Designing a minibinder against McbR

One isoleucine stands out on the target, the HTH-type transcriptional regulator McbR from Kluyvera: side chains from two helices of the starting binder converge on it. The binder has 84 residues. All structures and binding effects described here are inferred by computation, not observed.

Target sequence: MVTREIAASQGISITPVREALLRLVSSGALQAAPAQAFMVPVLTHSGYREISQIRKNLEGMATATASAKVTPEEIGELNALSTLFHEAKVAGDITQMLKANYQFRFKIYACAEMPTLMTMIEQLWVRRAPAFIIYIRTL

Starting binder: QDLFDLIDSDSEEAFEAFLEEMEAAVPIDREDIKIILEALFAKSGGNLEKTKEDFRKFIIKNLGLSEDSEVFDALDDFFDALSQ

A model of the two together, with the target as the first chain:
Amino acid sequence: MVTREIAASQGISITPVREALLRLVSSGALQAAPAQAFMVPVLTHSGYREISQIRKNLEGMATATASAKVTPEEIGELNALSTLFHEAKVAGDITQMLKANYQFRFKIYACAEMPTLMTMIEQLWVRRAPAFIIYIRTL
Amino acid sequence: QDLFDLIDSDSEEAFEAFLEEMEAAVPIDREDIKIILEALFAKSGGNLEKTKEDFRKFIIKNLGLSEDSEVFDALDDFFDALSQ
Repeated sequence: MVTREIAASQGISITPVREALLRLVSSGALQAAPAQAFMVPVLTHSGYREISQIRKNLEGMATATASAKVTPEEIGELNALSTLFHEAKVAGDITQMLKANYQFRFKIYACAEMPTLMTMIEQLWVRRAPAFIIYIRTL
Repeated sequence: QDLFDLIDSDSEEAFEAFLEEMEAAVPIDREDIKIILEALFAKSGGNLEKTKEDFRKFIIKNLGLSEDSEVFDALDDFFDALSQ
């Protein structure tokens, strides 16, 4: 990504955009490259295993907390997402299946009402497969 | 019929070996691998050979894996085990 092109496309000053991109680089979500381009970092195989282990613990905590707190309305929303997944599976729509599964899992985590934990979970997902997660979340 | 209903003890072992090769080679969750495989199997009308080839093409196109990657040897082993 080129900082000036992002600012021009959004009709905003490049200084705040540049600061936001540098914050993402410092958090590990982006990598600065020569020529002022930014890149999604490539994880090693051992890095993926470590992130998966940490994710399982944090997501397990969120799920356990959510199961004690989930409301009938939230269950209805989870059922609607499960239906969307099934419909996408019948249609062979891989993108929609992945989106519905992501939305379902994160809806459960949101029911825990632990925003710090949610932030940590989201950061680990972005670092593992940032382009894939960005695509899913912008839908 | 779902793809994973076809799994027995031999194909389960081959599947775990395939998942290990995938996790070592590309940044994708094993749950997402299962979702992709099941979707392709359903789309193929239960055709194992077509499912395998469509998965190969999907991974090369979207994750940039080399066509000569050892992942595809493990994929072949898994589908061979399923077809026995």

That isoleucine is the target's I94, met by A39 and L40 from binder helix 2 and F58 from helix 3. Nearby, the binder's I35 rests against the target's F85, M97, L98 and N101. The binder's D29 forms salt bridges with the target's R55 and R105, and its D2 with K89. Each variant is built on, and compared with, the best design so far, called the parent. All mutations are in the binder.

We begin with A25Y, for which binding is predicted to deteriorate. A25, in helix 1, has no stable contact with the target, and with tyrosine there the complex cannot be modelled reliably. The large ring may be hard to accommodate.

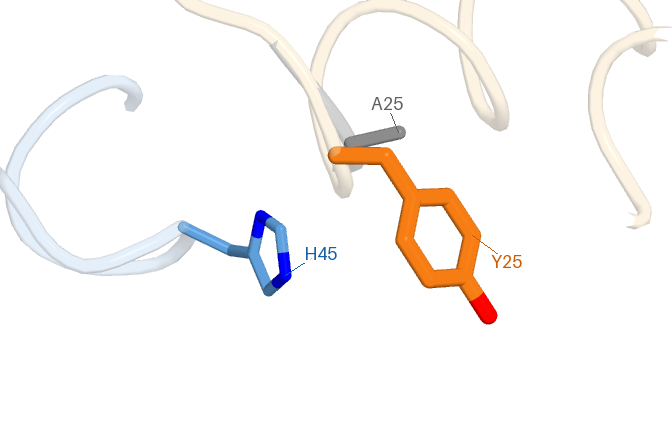
A25Y, laid onto the parent's pose near the target's H45, with the old side chain gray, the new one orange and target residues blue. The close-ups each come from a single predicted structure, whose polar contacts are dashed; the discussion ignores those that don't recur across predictions.

Predicted engagement by the A25H/D32V/K43Y variant wanes sharply. In the parent, helix 2 places D32 against the target's L98, and K43 grazes G92. The variant has no dependable pose, so neither its contacts nor the share of each mutation can be read.

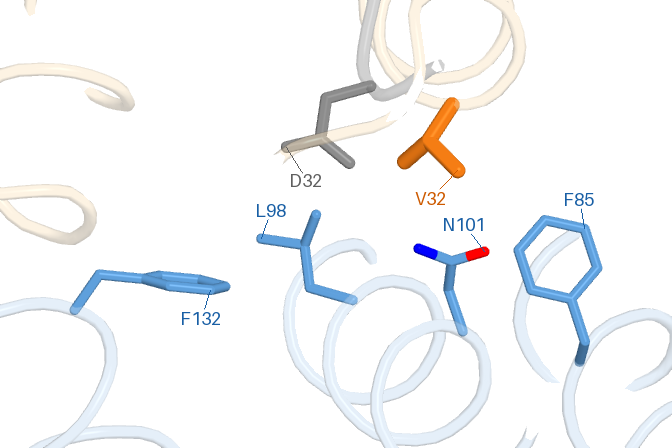
D32V with the target's F85, L98, N101 and F132.

For A42S, the modelled interface binds about as well as before. Alanine and serine at this helix 2 position both just reach the target's K89, so the hydroxyl seems to add little. The binder's I28 loses a backbone hydrogen bond to R128 at no evident cost. The parent stays.

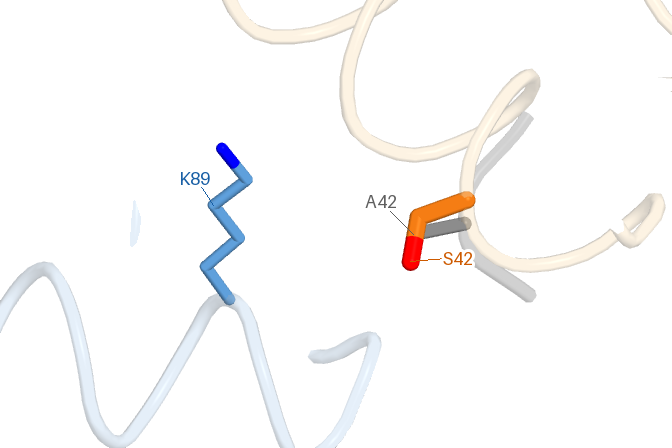
A42S beside the target's K89.

With A25V, predicted binding is essentially unchanged. Valine, like alanine, makes no lasting target contact, and it is not kept. Position 25 apparently tolerates a modest side chain more readily than an aromatic ring.

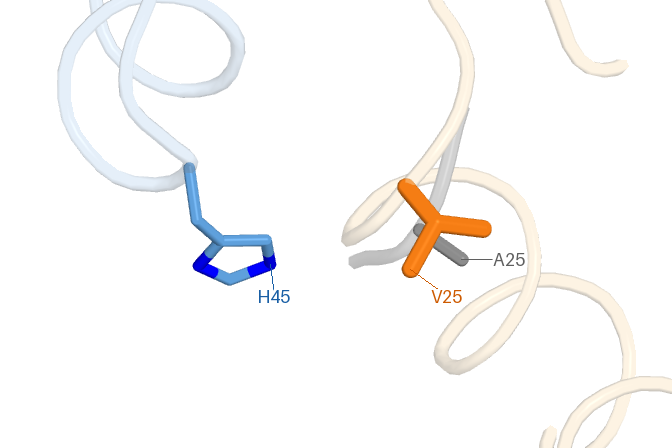
A25V near the target's H45.

Engagement by the F58Y variant is predicted to intensify. Both rings pack from helix 3 against the target's I94, so the contacts do not explain the gain. Tyrosine keeps the hydrophobic face and adds a hydroxyl, which may suit the edge of a nonpolar patch. F58Y joins the parent.

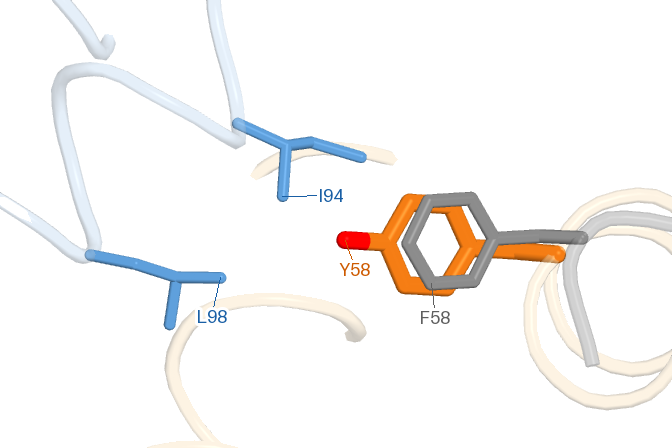
F58Y with the target's I94 and L98.

The K43R variant is expected to bind no differently. In this parent, K43 has no consistent partner, whereas arginine hydrogen-bonds to the backbone of the target's loop residue G92 and lies against I94. New contacts need not bring a net benefit, and lysine stays.

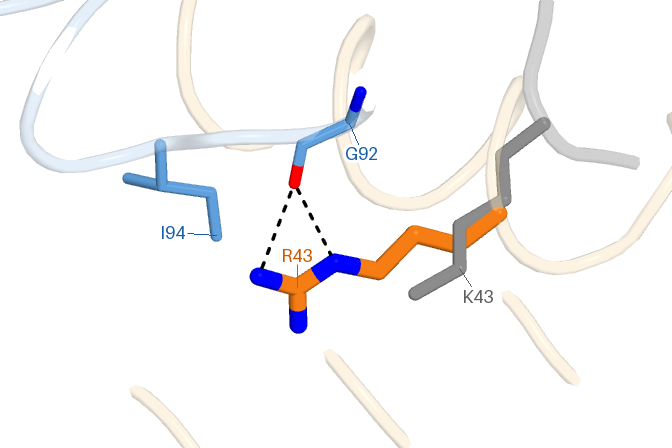
K43R with the target's G92 and I94.

Next is E23Q, and computed binding improves. In helix 1, glutamate brushes the target's Y48, and glutamine brushes both Y48 and H45. Elsewhere, the binder's A39 gains packing on G92, while D29 loses its salt bridge to R105. Removing a charge may make this peripheral approach easier, but such light contacts offer no firm explanation. E23Q is carried forward.

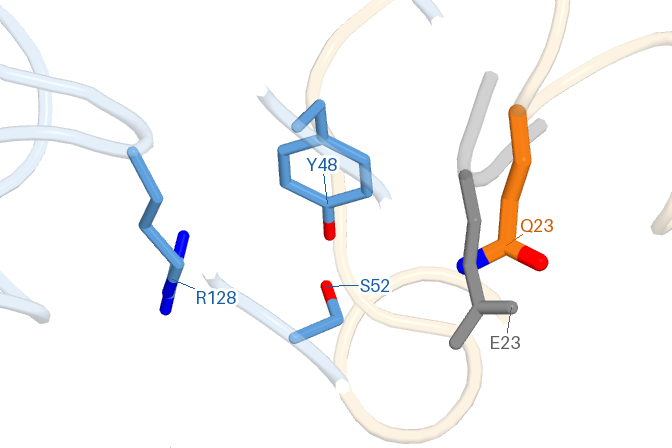
E23Q with the target's Y48, S52 and R128.

Predicted engagement wanes for D2R/E31M/A39P. Arginine at loop position 2 turns a salt bridge with the target's K89 into a meeting of like charges. Methionine at 31, in helix 2, gives up a hydrogen bond to N101 and a salt bridge with R105, only skimming N101. Proline, a poor helix former, keeps I94 but loses G92. The pose shifts, and new helix 1 contacts come at the expense of those made by the binder's P27 and I28. Any of the mutations could contribute.

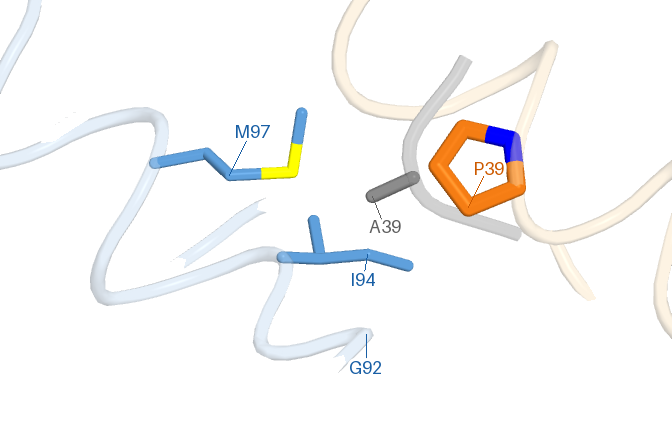
A39P with the target's G92, I94 and M97.

For I35L, the modelled interface binds worse. Leucine meets the same target residues as isoleucine, F85, M97, L98 and N101, but the binder's E31 loses its hydrogen bond to N101. Since the side chains are isomers, shape probably matters here as well as hydrophobicity.

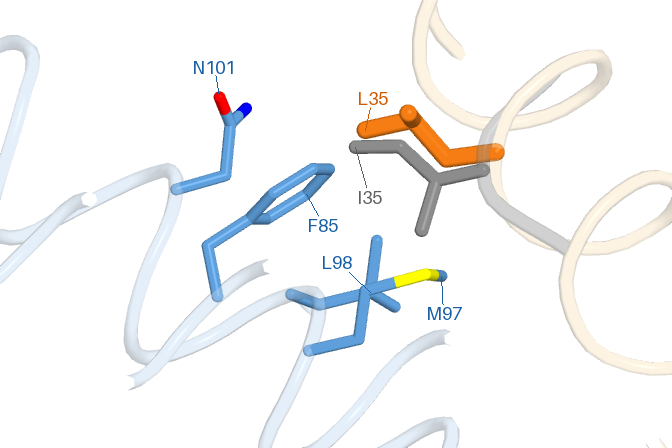
I35L among the target's F85, M97, L98 and N101.

With K43L, binding is predicted to deteriorate. Leucine packs on the target's G92, which lysine only grazes, and the binder's D29 regains R105. However, the binder loses packing of A39 on G92, E38 on K89, and P27 on the target's own L43. One closer contact seems to disturb the fit elsewhere.

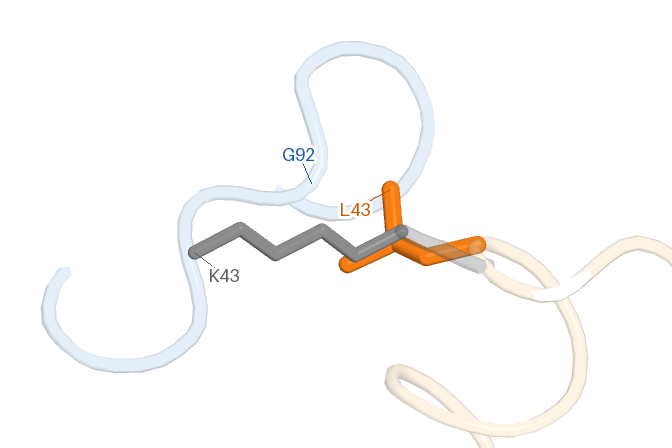
K43L beside the target's G92.

Engagement by the A39G variant intensifies in the prediction. Alanine presses on the target's G92 and I94, whereas glycine only lightly meets I94 and M97, and the binder's A42 now packs on K89. Glycine usually costs helix stability, but removing the methyl group may let helix 2 settle better against the target. A39G enters the parent.

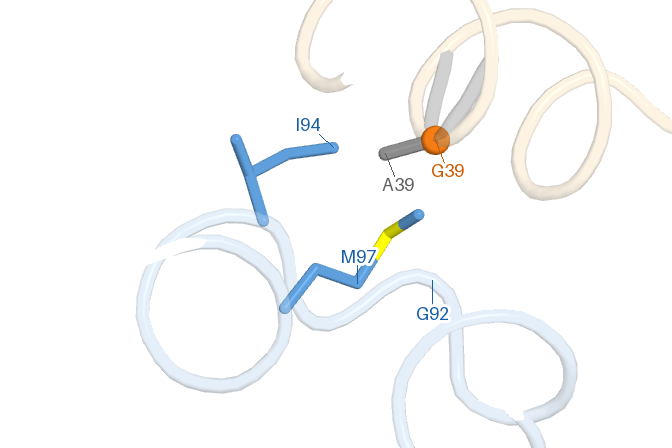
A39G with the target's G92, I94 and M97.

For K43R on this parent, the interface is again expected to bind much the same. Arginine exchanges lysine's packing on the target's G92 for a hydrogen bond to its backbone, apparently an even trade, and is not adopted.

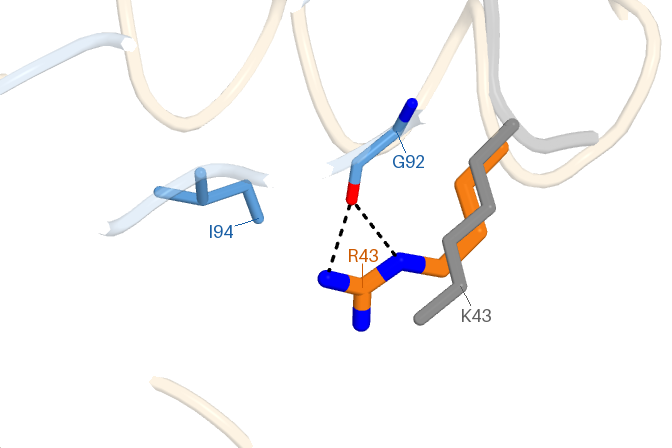
K43R with the target's G92 and I94.

V26I leaves predicted binding about where it was. Valine, in the loop after helix 1, has no regular target partner, and isoleucine only just reaches Y48, probably too lightly to matter. Valine stays.

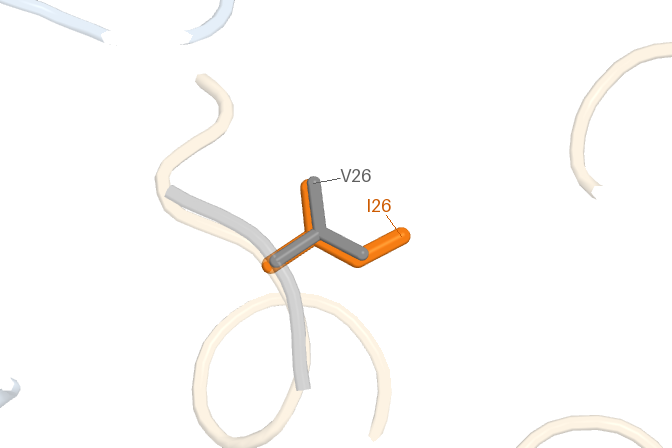
V26I, with no target residue close enough to be drawn.

Computed engagement by the A24Y variant persists largely unchanged. Alanine in helix 1 skims the target's H45; with tyrosine, the pose shifts and a backbone hydrogen bond to H45 forms. The rearrangement brings no clear advantage and is not kept.

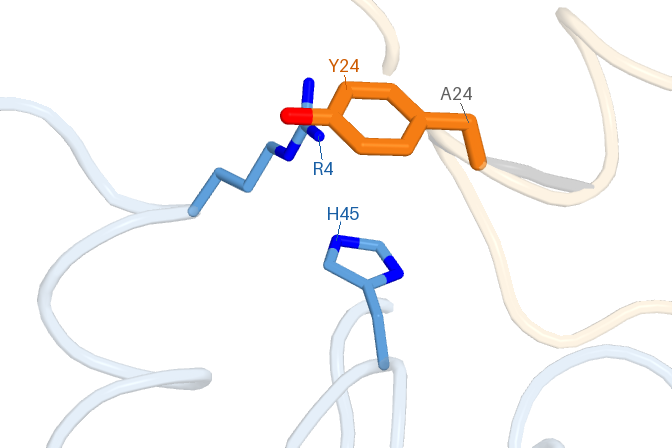
A24Y near the target's R4 and H45, with the parent laid onto the new pose.

For D29G/E38S/L63I, the modelled interface binds worse. In the parent, loop residue D29 hydrogen-bonds to the target's Y48 and pairs with R55 and R128; glycine keeps only faint contact with Y48 and R128. E38, in helix 2, packs on K89 and M97 and pairs with K89, which serine scarcely reaches. Isoleucine at 63, in helix 3, loses leucine's slight contact with A131 and F132. The pose shifts too. The missing carboxylates are plausible causes, though neither is tested alone.

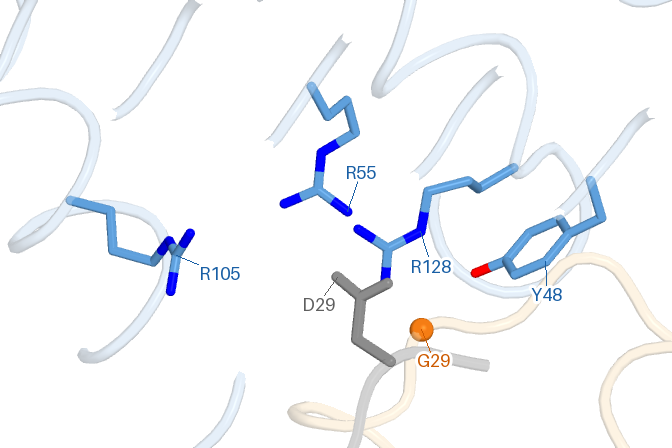
D29G with the target's Y48, R55, R105 and R128.

With Q23L/E31R/E38R, predicted binding deteriorates greatly. Leucine at 23 trades a light touch on the target's H45 for packing on Y48. E31 lies loosely by N101 and R105; arginine there finds a salt bridge with E59 and packs on R105, but brings positive charge close to R55 and R105. Arginine at 38 forfeits the salt bridge with K89 and the packing on M97. Reversing charges opposite a basic surface is a likely, though unisolated, cause.

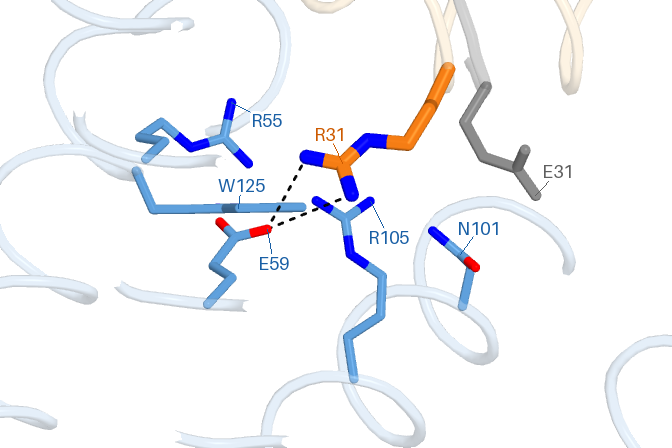
E31R with the target's R55, E59, N101, R105 and W125.

Engagement by the L40S/K43R/N62E variant is predicted to intensify. Serine at 40 draws back from the target's I94, while arginine at 43 packs on I94 and G92 and hydrogen-bonds to the G92 backbone. In helix 3, N62 has no steady partner, but glutamate forms a salt bridge with R137. The binder's Y58 gains a hydrogen bond to T95 and E38 packs on F85, although D2 loses K89. K43R alone makes little difference on earlier parents, so the gain probably needs the other mutations or their combination. All three are carried forward.

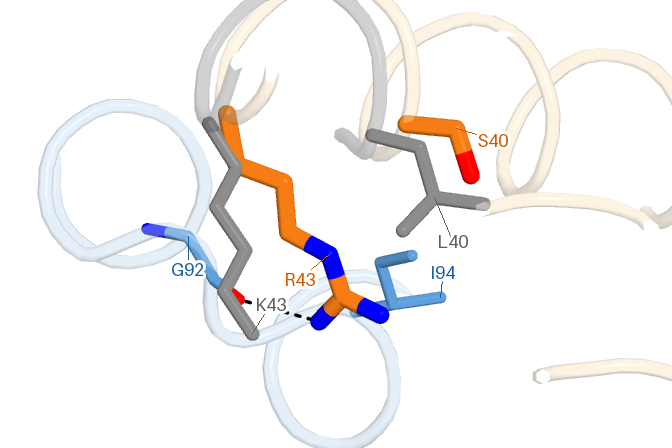
K43R and L40S with the target's G92 and I94.

For R30E/G39A/K52R, the interface is expected to bind far worse. Positions 30, in helix 2, and 52, in helix 3, have no stable target contact before or after. Alanine at 39 packs on the target's G92 and I94 again, and the binder's D2 recovers K89, but I36 loses L98 and E38 loses both F85 and its salt bridge with K89. This agrees with the earlier preference for glycine, although the other mutations may contribute. The parent stays.

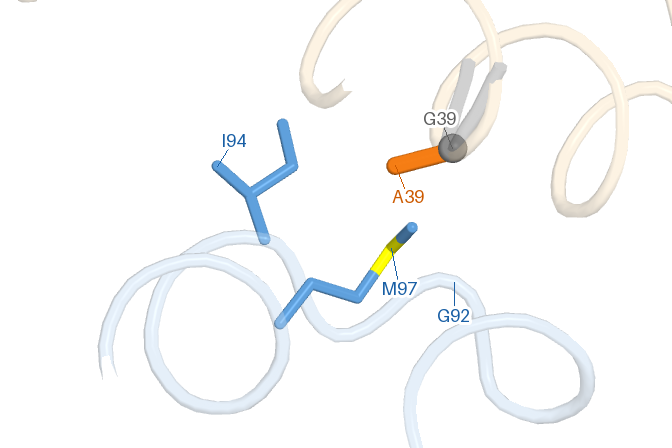
G39A with the target's G92, I94 and M97.

The best design overall is therefore E23Q/A39G/L40S/K43R/F58Y/N62E. It is predicted to bind far better than the start, with a confidently modelled interface.

Final binder: QDLFDLIDSDSEEAFEAFLEEMQAAVPIDREDIKIILEGSFARSGGNLEKTKEDFRKYIIKELGLSEDSEVFDALDDFFDALSQ

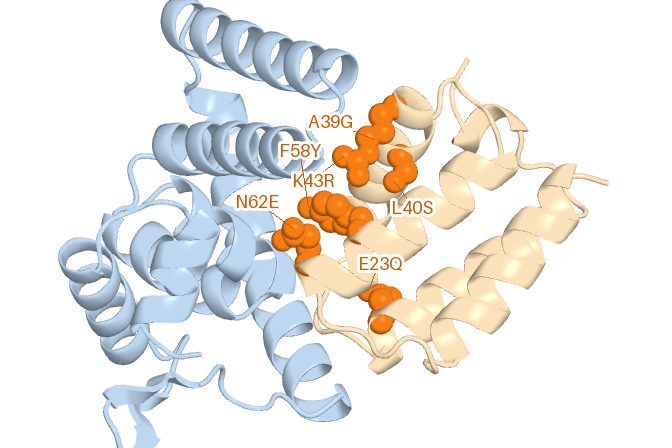
The whole final complex, with the target pale blue, the binder pale orange and side chains that differ from the start as orange spheres.

The predictions favor a well-fitted hydrophobic center. The binder's I35, preferred over leucine, sits on the target's F85, M97, L98 and N101, while I36 and Y58 cover I94. Position 39 does best as glycine, and position 23 prefers glutamine to glutamate. In the binder's loop, P27 and I28 rest against the target's Y48, A129 and P130.

Around this center, the models favor acidic binder residues facing basic target ones: D29 with R55 and R128, E31 with R105, D32 with R128, E38 with K89, and E62 with R137. The evidence for these comes from contacts and combined mutations. Arginine at binder position 43 fits beside the target's G92 but offers little alone. The predictions argue against removing or reversing those negative charges, and against tyrosine at 25, leucine at 43 and added bulk at 39.